Target, a tetratricopeptide repeat protein: MSRIEKLLEFMKTSGKDSFLQHALALEYIKVDKDEEARKLFNELLLREPTYIGSYYHLGKLLERVADFDKAIRIYKRGMEEAKKAGDQHSYNELQGALEDLEE

Starting nanobody, numbered sequentially along its chain: EVQLVESGGGLVQPGGSLTLSCAASGFPFFGANMAWYRQAPGKKRELVAGITSRGSTKYMDSVKGRFTISRDNAKNSVYLQMNSLRAEDTAVYYCATSVDGSFTILVDDDFWDLWGQGTLVTVSS

A model of the two together, with the target as the first chain:
């Protein structure tokens, strides 16, 4: 059973879980299922905007599909949430990604 | 479940009025930017009106002065009051929101991440 199949089975019994949705989105990225990954990140971050770890990966996915304007906006949103949470490490990671994209 | 559900569409005569409602669930609505779009048959989807989490509004020129967007954070709802309806307002109307928490309303369809199923408005004699 693939890792995706295992995650899907576990999600059937666990309901909405940001950790599982994040993990599944990353697995979809590995197999080039970008639309599936984007849907998961969108639902996750709409439901839980404070799940800061997902902003970086959603931004990188958006860069890969050449939606650079959206990626910039997502990095900035993640920086706002990281600032509110006092999460300097996530803030710096997102800032670096944003600076690389704007150069 | 994160979702948007539109209602209030129907058949109306030219010059008439309708109020559309969009009920949101499963996310912190008070912090969300919301928009109404519409799509007529054979046409691309176009922005009608948007409202930021702080209440600032934007209207496309074709509806300015006739339509009013509003929100009720206590009911997790956004509304579109449509007055002086015309045949060219005939379309399916969609409610939308975005994970992007910016306080600006963008016309670009790619800005909006969650869409409702739509409600049909028909303006006909």

All structures and binding effects reported here were computed; none were measured.

## Step 1: V99T

The predicted grip of the V99T variant on the target loosened relative to the starting design. The substitution swapped a methyl group for a hydroxyl in CDR3, the nanobody's third binding loop. Neither version could be placed reliably on the target, so contacts did not explain the loss. The starting design remained the current lead.

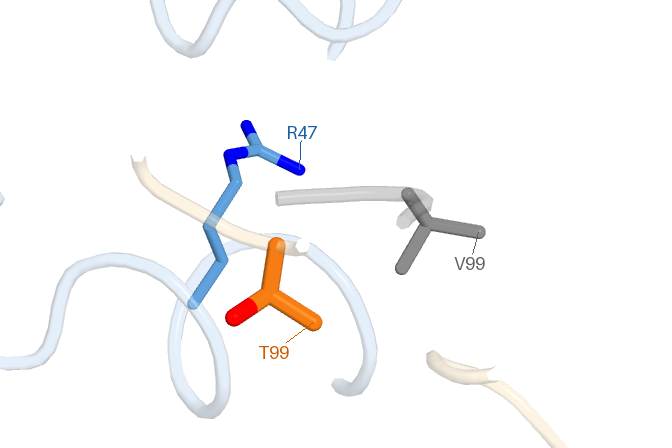
V99T near target R47, with the old binder laid onto the new pose, the old side chain gray, the new one orange and the target residue blue. Here and below, any dashes link polar atoms that lie close in one sampled model; some don't hold up in repeat predictions, and the text doesn't count them.

## Step 2: D100V

Introduced into the current lead, D100V produced a loss in predicted binding. A CDR3 carboxylate became a branched hydrophobic group. The charge may have been useful, but both poses were too uncertain to show a partner for it. D100 was kept.

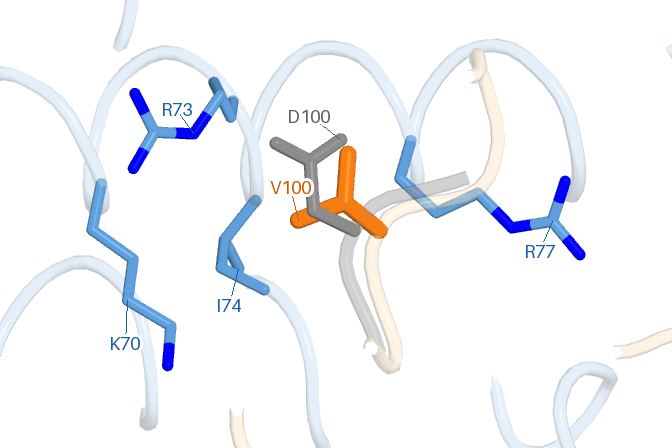
D100V with target K70, R73, I74 and R77.

## Step 3: G101N

With G101N, computed binding came out stronger than for the current lead. A well-defined pose emerged, with N101 in CDR3 resting against target R77. Asparagine supplied a polar side chain where glycine had none, and may also have limited the loop's flexibility. G101N was carried forward.

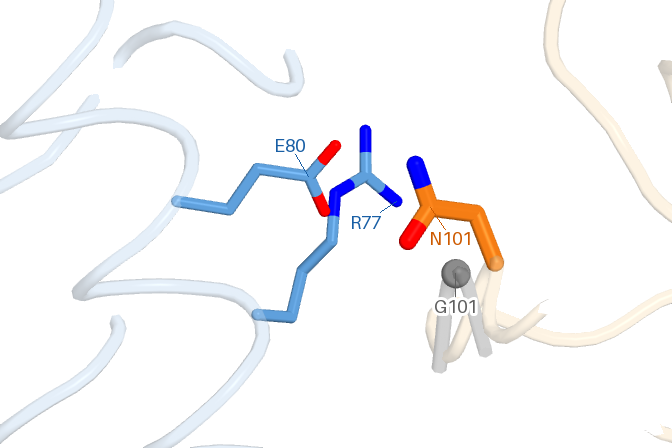
G101N with target R77 and E80.

## Step 4: G31I

The modelled interface after G31I was far less stable. G31, in CDR1, had made no lasting contact with the target, and with isoleucine there the nanobody lost its defined pose. The loop, in this sequence context, may have been unable to accommodate a branched side chain. The substitution was dropped.

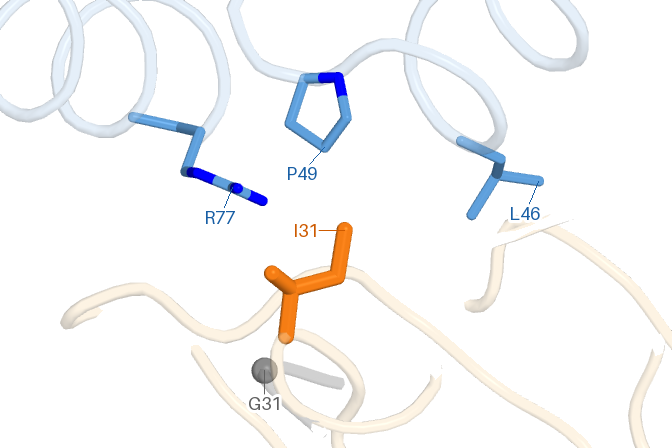
G31I laid onto the earlier design's pose, with target L46, P49 and R77.

## Step 5: N101D

The N101D variant was predicted to bind far less tightly than the current lead. N101 had lain against target R77, whereas the aspartate variant had no reliable placement. An acid beside arginine might seem attractive, but target E80 was also nearby and could have repelled it. N101 stayed.

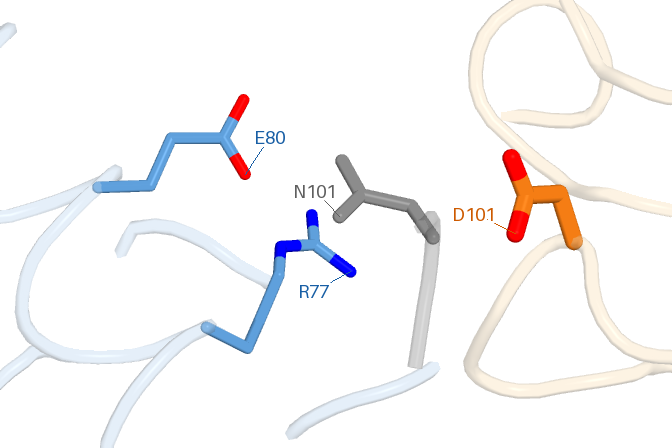
N101D laid onto the earlier design's pose, with target R77 and E80.

## Step 6: F111D

F111D made predicted binding stronger. In CDR3, F111 had leaned on target R73 and formed a backbone hydrogen bond to target K70. D111 kept that bond and made a salt bridge with R73, while binder D100 gained one with K70. Pairing acids with this basic patch apparently outweighed bringing D111 close to the like charge of target D67. F111D joined the current lead.

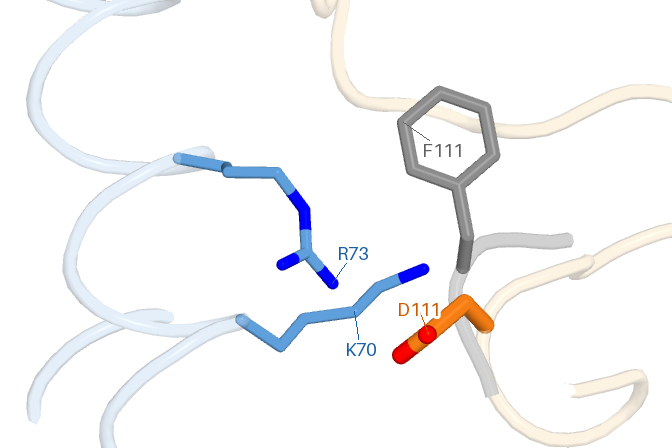
F111D with target K70 and R73.

## Step 7: A32F

The computed grip of the A32F variant neither tightened nor loosened appreciably. A32 in CDR1 had lacked a consistent partner. The new ring reached target L46 and P49, and binder F27 also settled against L46. These added hydrophobic contacts brought no clear benefit, and the current lead was unchanged.

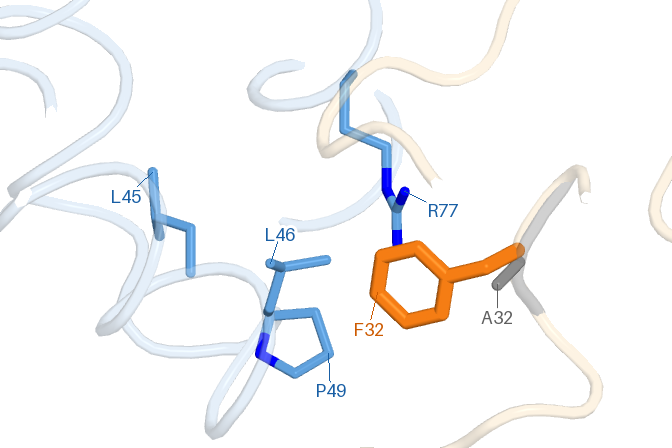
A32F with target L45, L46, P49 and R77.

## Step 8: G31I

Introduced into the current lead, which now carried D111, G31I produced a large loss in predicted binding. Replacing a glycine that had no regular target contact again left the pose unresolved. The added salt bridges in CDR3 were evidently not enough to offset this, and the variant was set aside.

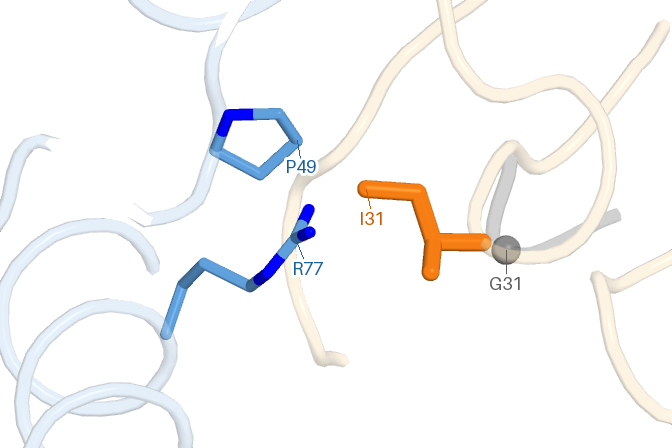
G31I laid onto the earlier design's pose, with target P49 and R77.

## Step 9: G31I and A32F

With G31I and A32F together, modelled binding came out far weaker than for the current lead. Neither original CDR1 residue had engaged the target steadily, and the double variant could not be placed with confidence. Since A32F alone had been neutral and G31I alone harmful, isoleucine was the likely cause. The pair was not kept.

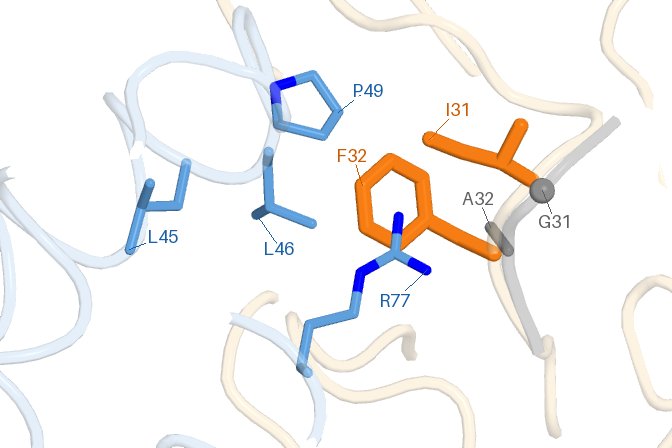
G31I and A32F with target L45, L46, P49 and R77.

## Step 10: D110S

The predicted interface after D110S was plausibly as stable as before. Aspartate and serine at this CDR3 position both only grazed target R38, suggesting that the charge contributed little. The current lead retained D110.

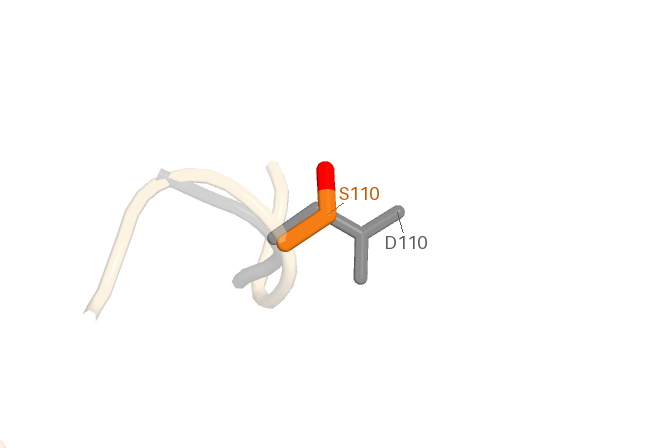
D110S, with no target residue close enough to be drawn.

## Step 11: G26P

The G26P variant was predicted to bind much less tightly than the current lead. G26 in CDR1 had brushed target R47, while proline made no persistent contact. Binder V2 also came away from target R47, and binder P28 from target P49. Proline's constrained backbone may have shifted this edge of the interface. Binder D111 no longer sat near target D67, but any relief was insufficient, and G26 stayed.

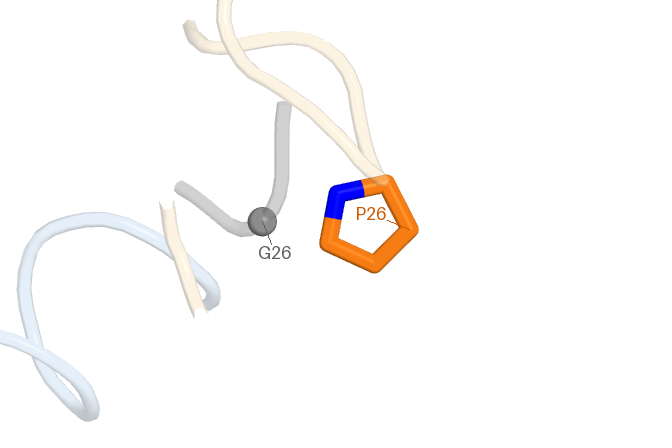
G26P, with the old binder laid onto the new pose and no target residue close enough to be drawn.

## Step 12: A32F and F103P

A32F with F103P made computed binding stronger. F32 again reached target L46 and P49, which alanine had not, and binder F27 met L46. Binder S98 also gained a hydrogen bond to target K70. Position 103 in CDR3 had no steady partner before or after, yet F103P was all that separated this variant from the neutral one in step 7. Proline may have helped by shaping the loop, alone or in concert with F32. Both were carried forward.

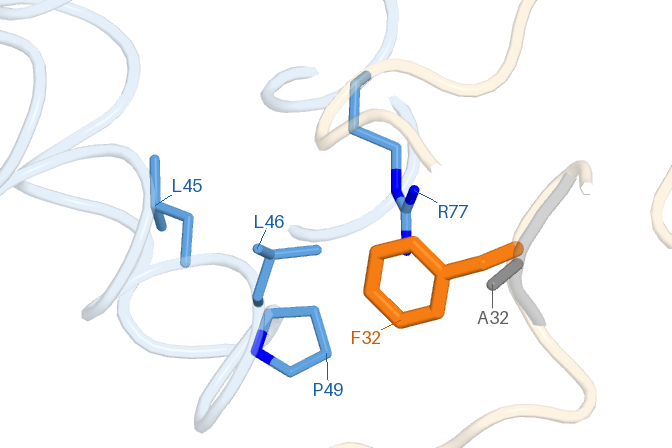
A32F with target L45, L46, P49 and R77.

## Step 13: N101R and L106G

The modelled grip of the variant carrying N101R and L106G loosened. In the current lead, N101 lay against target R77 and hydrogen-bonded to target E80. Arginine still touched R77, but lost the bond and brought two positive charges together. G106 gave up leucine's contact with target R73. Elsewhere, binder V99 lost its backbone hydrogen bond to R77, and binder D111 moved away from target D67. Either CDR3 substitution could have been responsible, and neither was kept.

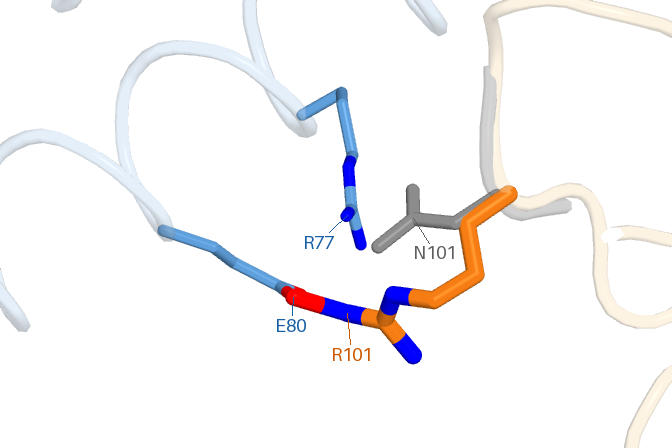
N101R with target R77 and E80.

## Step 14: T97R and S102T

Introduced into the current lead, T97R and S102T produced a large loss in predicted binding. In CDR3, T97 had only skimmed target L46, and S102 target R73. The variant had no dependable pose. A long, charged arginine may have fitted poorly beside the leucine, but the two substitutions were not tested separately. Both were dropped.

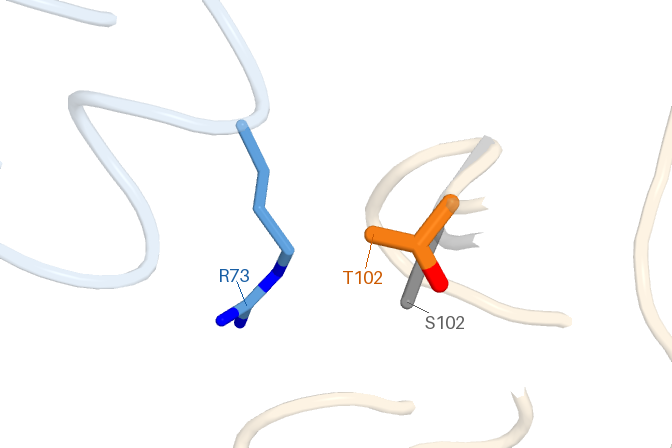
S102T laid onto the earlier design's pose, with target R73.

## Step 15: F30S and G31I

With F30S and G31I, predicted binding came out stronger than for the current lead. Position 30 in CDR1 had no lasting target contact in either form. G31 had lightly touched target R77, whereas I31 made a backbone hydrogen bond to it and nestled against target P49. Binder F32 reached R77 as well.

This variant differed from that of step 9 only by F30S and F103P, so one or both presumably allowed the isoleucine to fit. F30S and G31I entered the current lead.

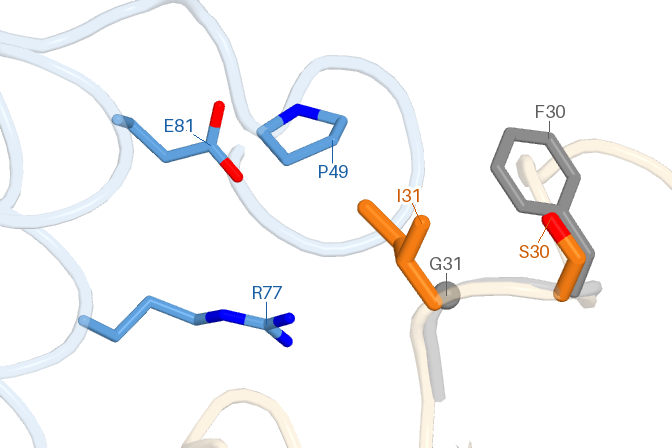
F30S and G31I with target P49, R77 and E81.

## Step 16: I31V and D113E

The computed interface after I31V and D113E was plausibly less stable. The smaller V31 kept the backbone bond to target R77 but no longer reached target P49. In CDR3, the longer E113 preserved aspartate's salt bridge with target K70 and still touched target N42, but lost the hydrogen bond to it.

Binder V2, F27 and F32 lost contact with target R47, L46 and R77, respectively. Binder P28 met target R47 and binder R54 formed a salt bridge with target E80, apparently without compensating. The loss could not be assigned to either substitution, and both were dropped.

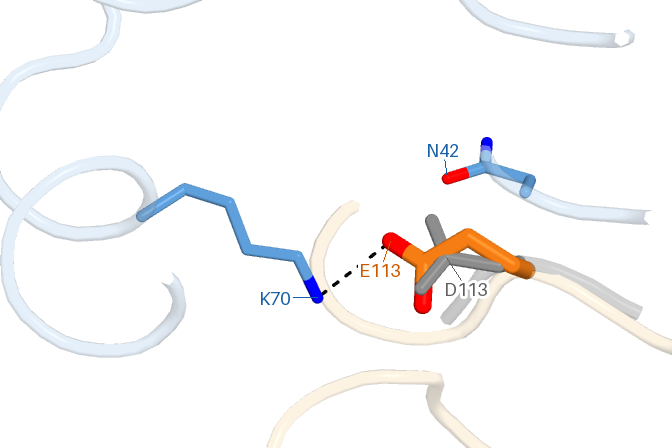
D113E with target N42 and K70.

## Step 17: D113T

The D113T variant was predicted to bind far less tightly than the current lead. D113 had linked target N42 and K70 through a hydrogen bond and a salt bridge. With neutral, branched threonine the pose became uncertain, suggesting that the carboxylate served as an anchor. D113 stayed.

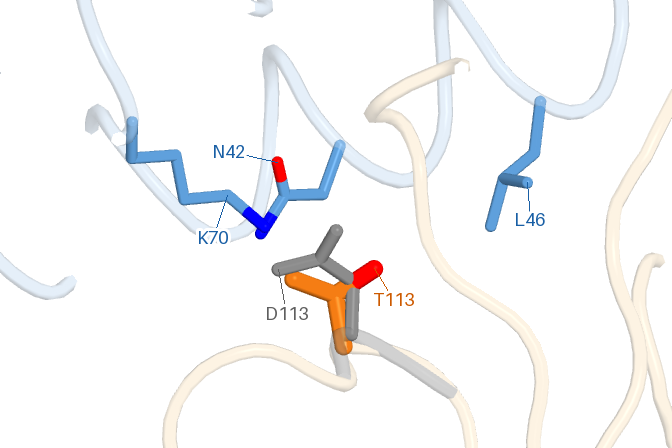
D113T laid onto the earlier design's pose, with target N42, L46 and K70.

## Step 18: F32W and S102A

F32W with S102A made modelled binding much weaker. Tryptophan kept phenylalanine's contacts with target L46, P49 and R77, reached target L45 and hydrogen-bonded to the L46 backbone. A102 lost serine's faint contact with target R73. Binder P28, T97 and D100 gained packing against target R47, L46 and K70, respectively.

However, binder V2 left target R47, P28 left target P49, and binder I31 lost its backbone bond to R77. The larger ring may have displaced CDR1, although an effect of S102A could not be excluded. Neither was kept.

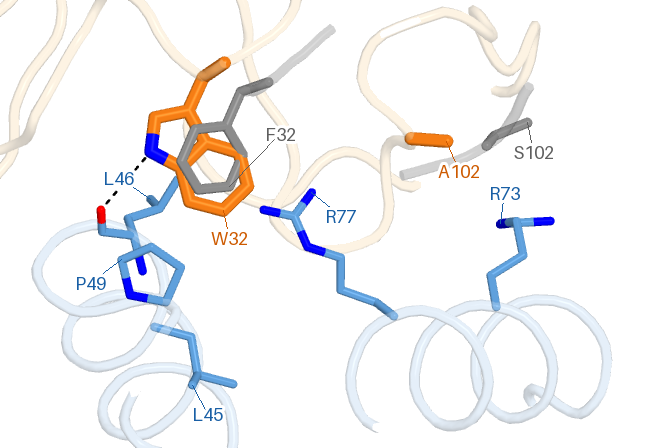
F32W and S102A with target L45, L46, P49, R73 and R77.

## Final design

The best design came from step 15 and carried F30S, G31I, A32F, G101N, F103P and F111D. Its predicted binding was far better than that of the start, with a confidently modelled interface.

Final sequence: EVQLVESGGGLVQPGGSLTLSCAASGFPFSIFNMAWYRQAPGKKRELVAGITSRGSTKYMDSVKGRFTISRDNAKNSVYLQMNSLRAEDTAVYYCATSVDNSPTILVDDDDWDLWGQGTLVTVSS

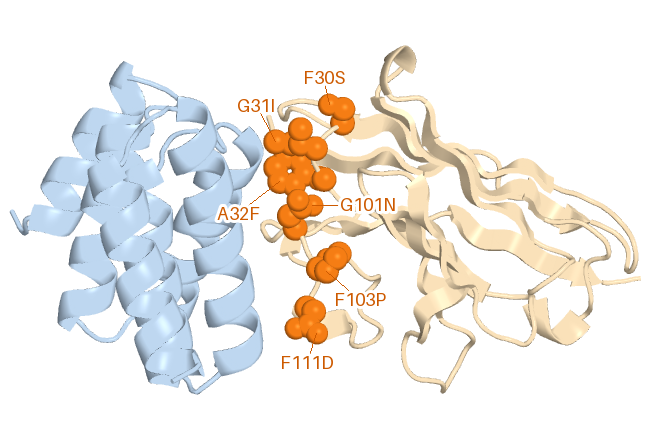
The whole final complex, with the target pale blue, the binder pale orange and side chains that differ from the start as orange spheres.

## What the predictions favored

The predictions favored acidic side chains at binder positions 100, 111 and 113, facing target K70 and R73. Aspartate at 113 also hydrogen-bonded to target N42. At binder position 101, beside the opposite charges of target R77 and E80, neutral asparagine fared best.

The target's hydrophobic surface around L45, L46, P49 and I74 suited nonpolar partners: binder V99, F32 and I31, supported by V2, F27, P28 and L114. Context mattered, since F32 first appeared in an improved design alongside P103, and I31 only with S30, F32 and P103 all present.

The predictions argued against proline at binder position 26, threonine at 99 or 113, valine at 100 and aspartate at 101. Arginine at 97 or 101 and tryptophan at 32 were also suspect, though each was tested only with a second substitution. Added contacts did not reliably improve computed binding, particularly when existing ones were lost in exchange.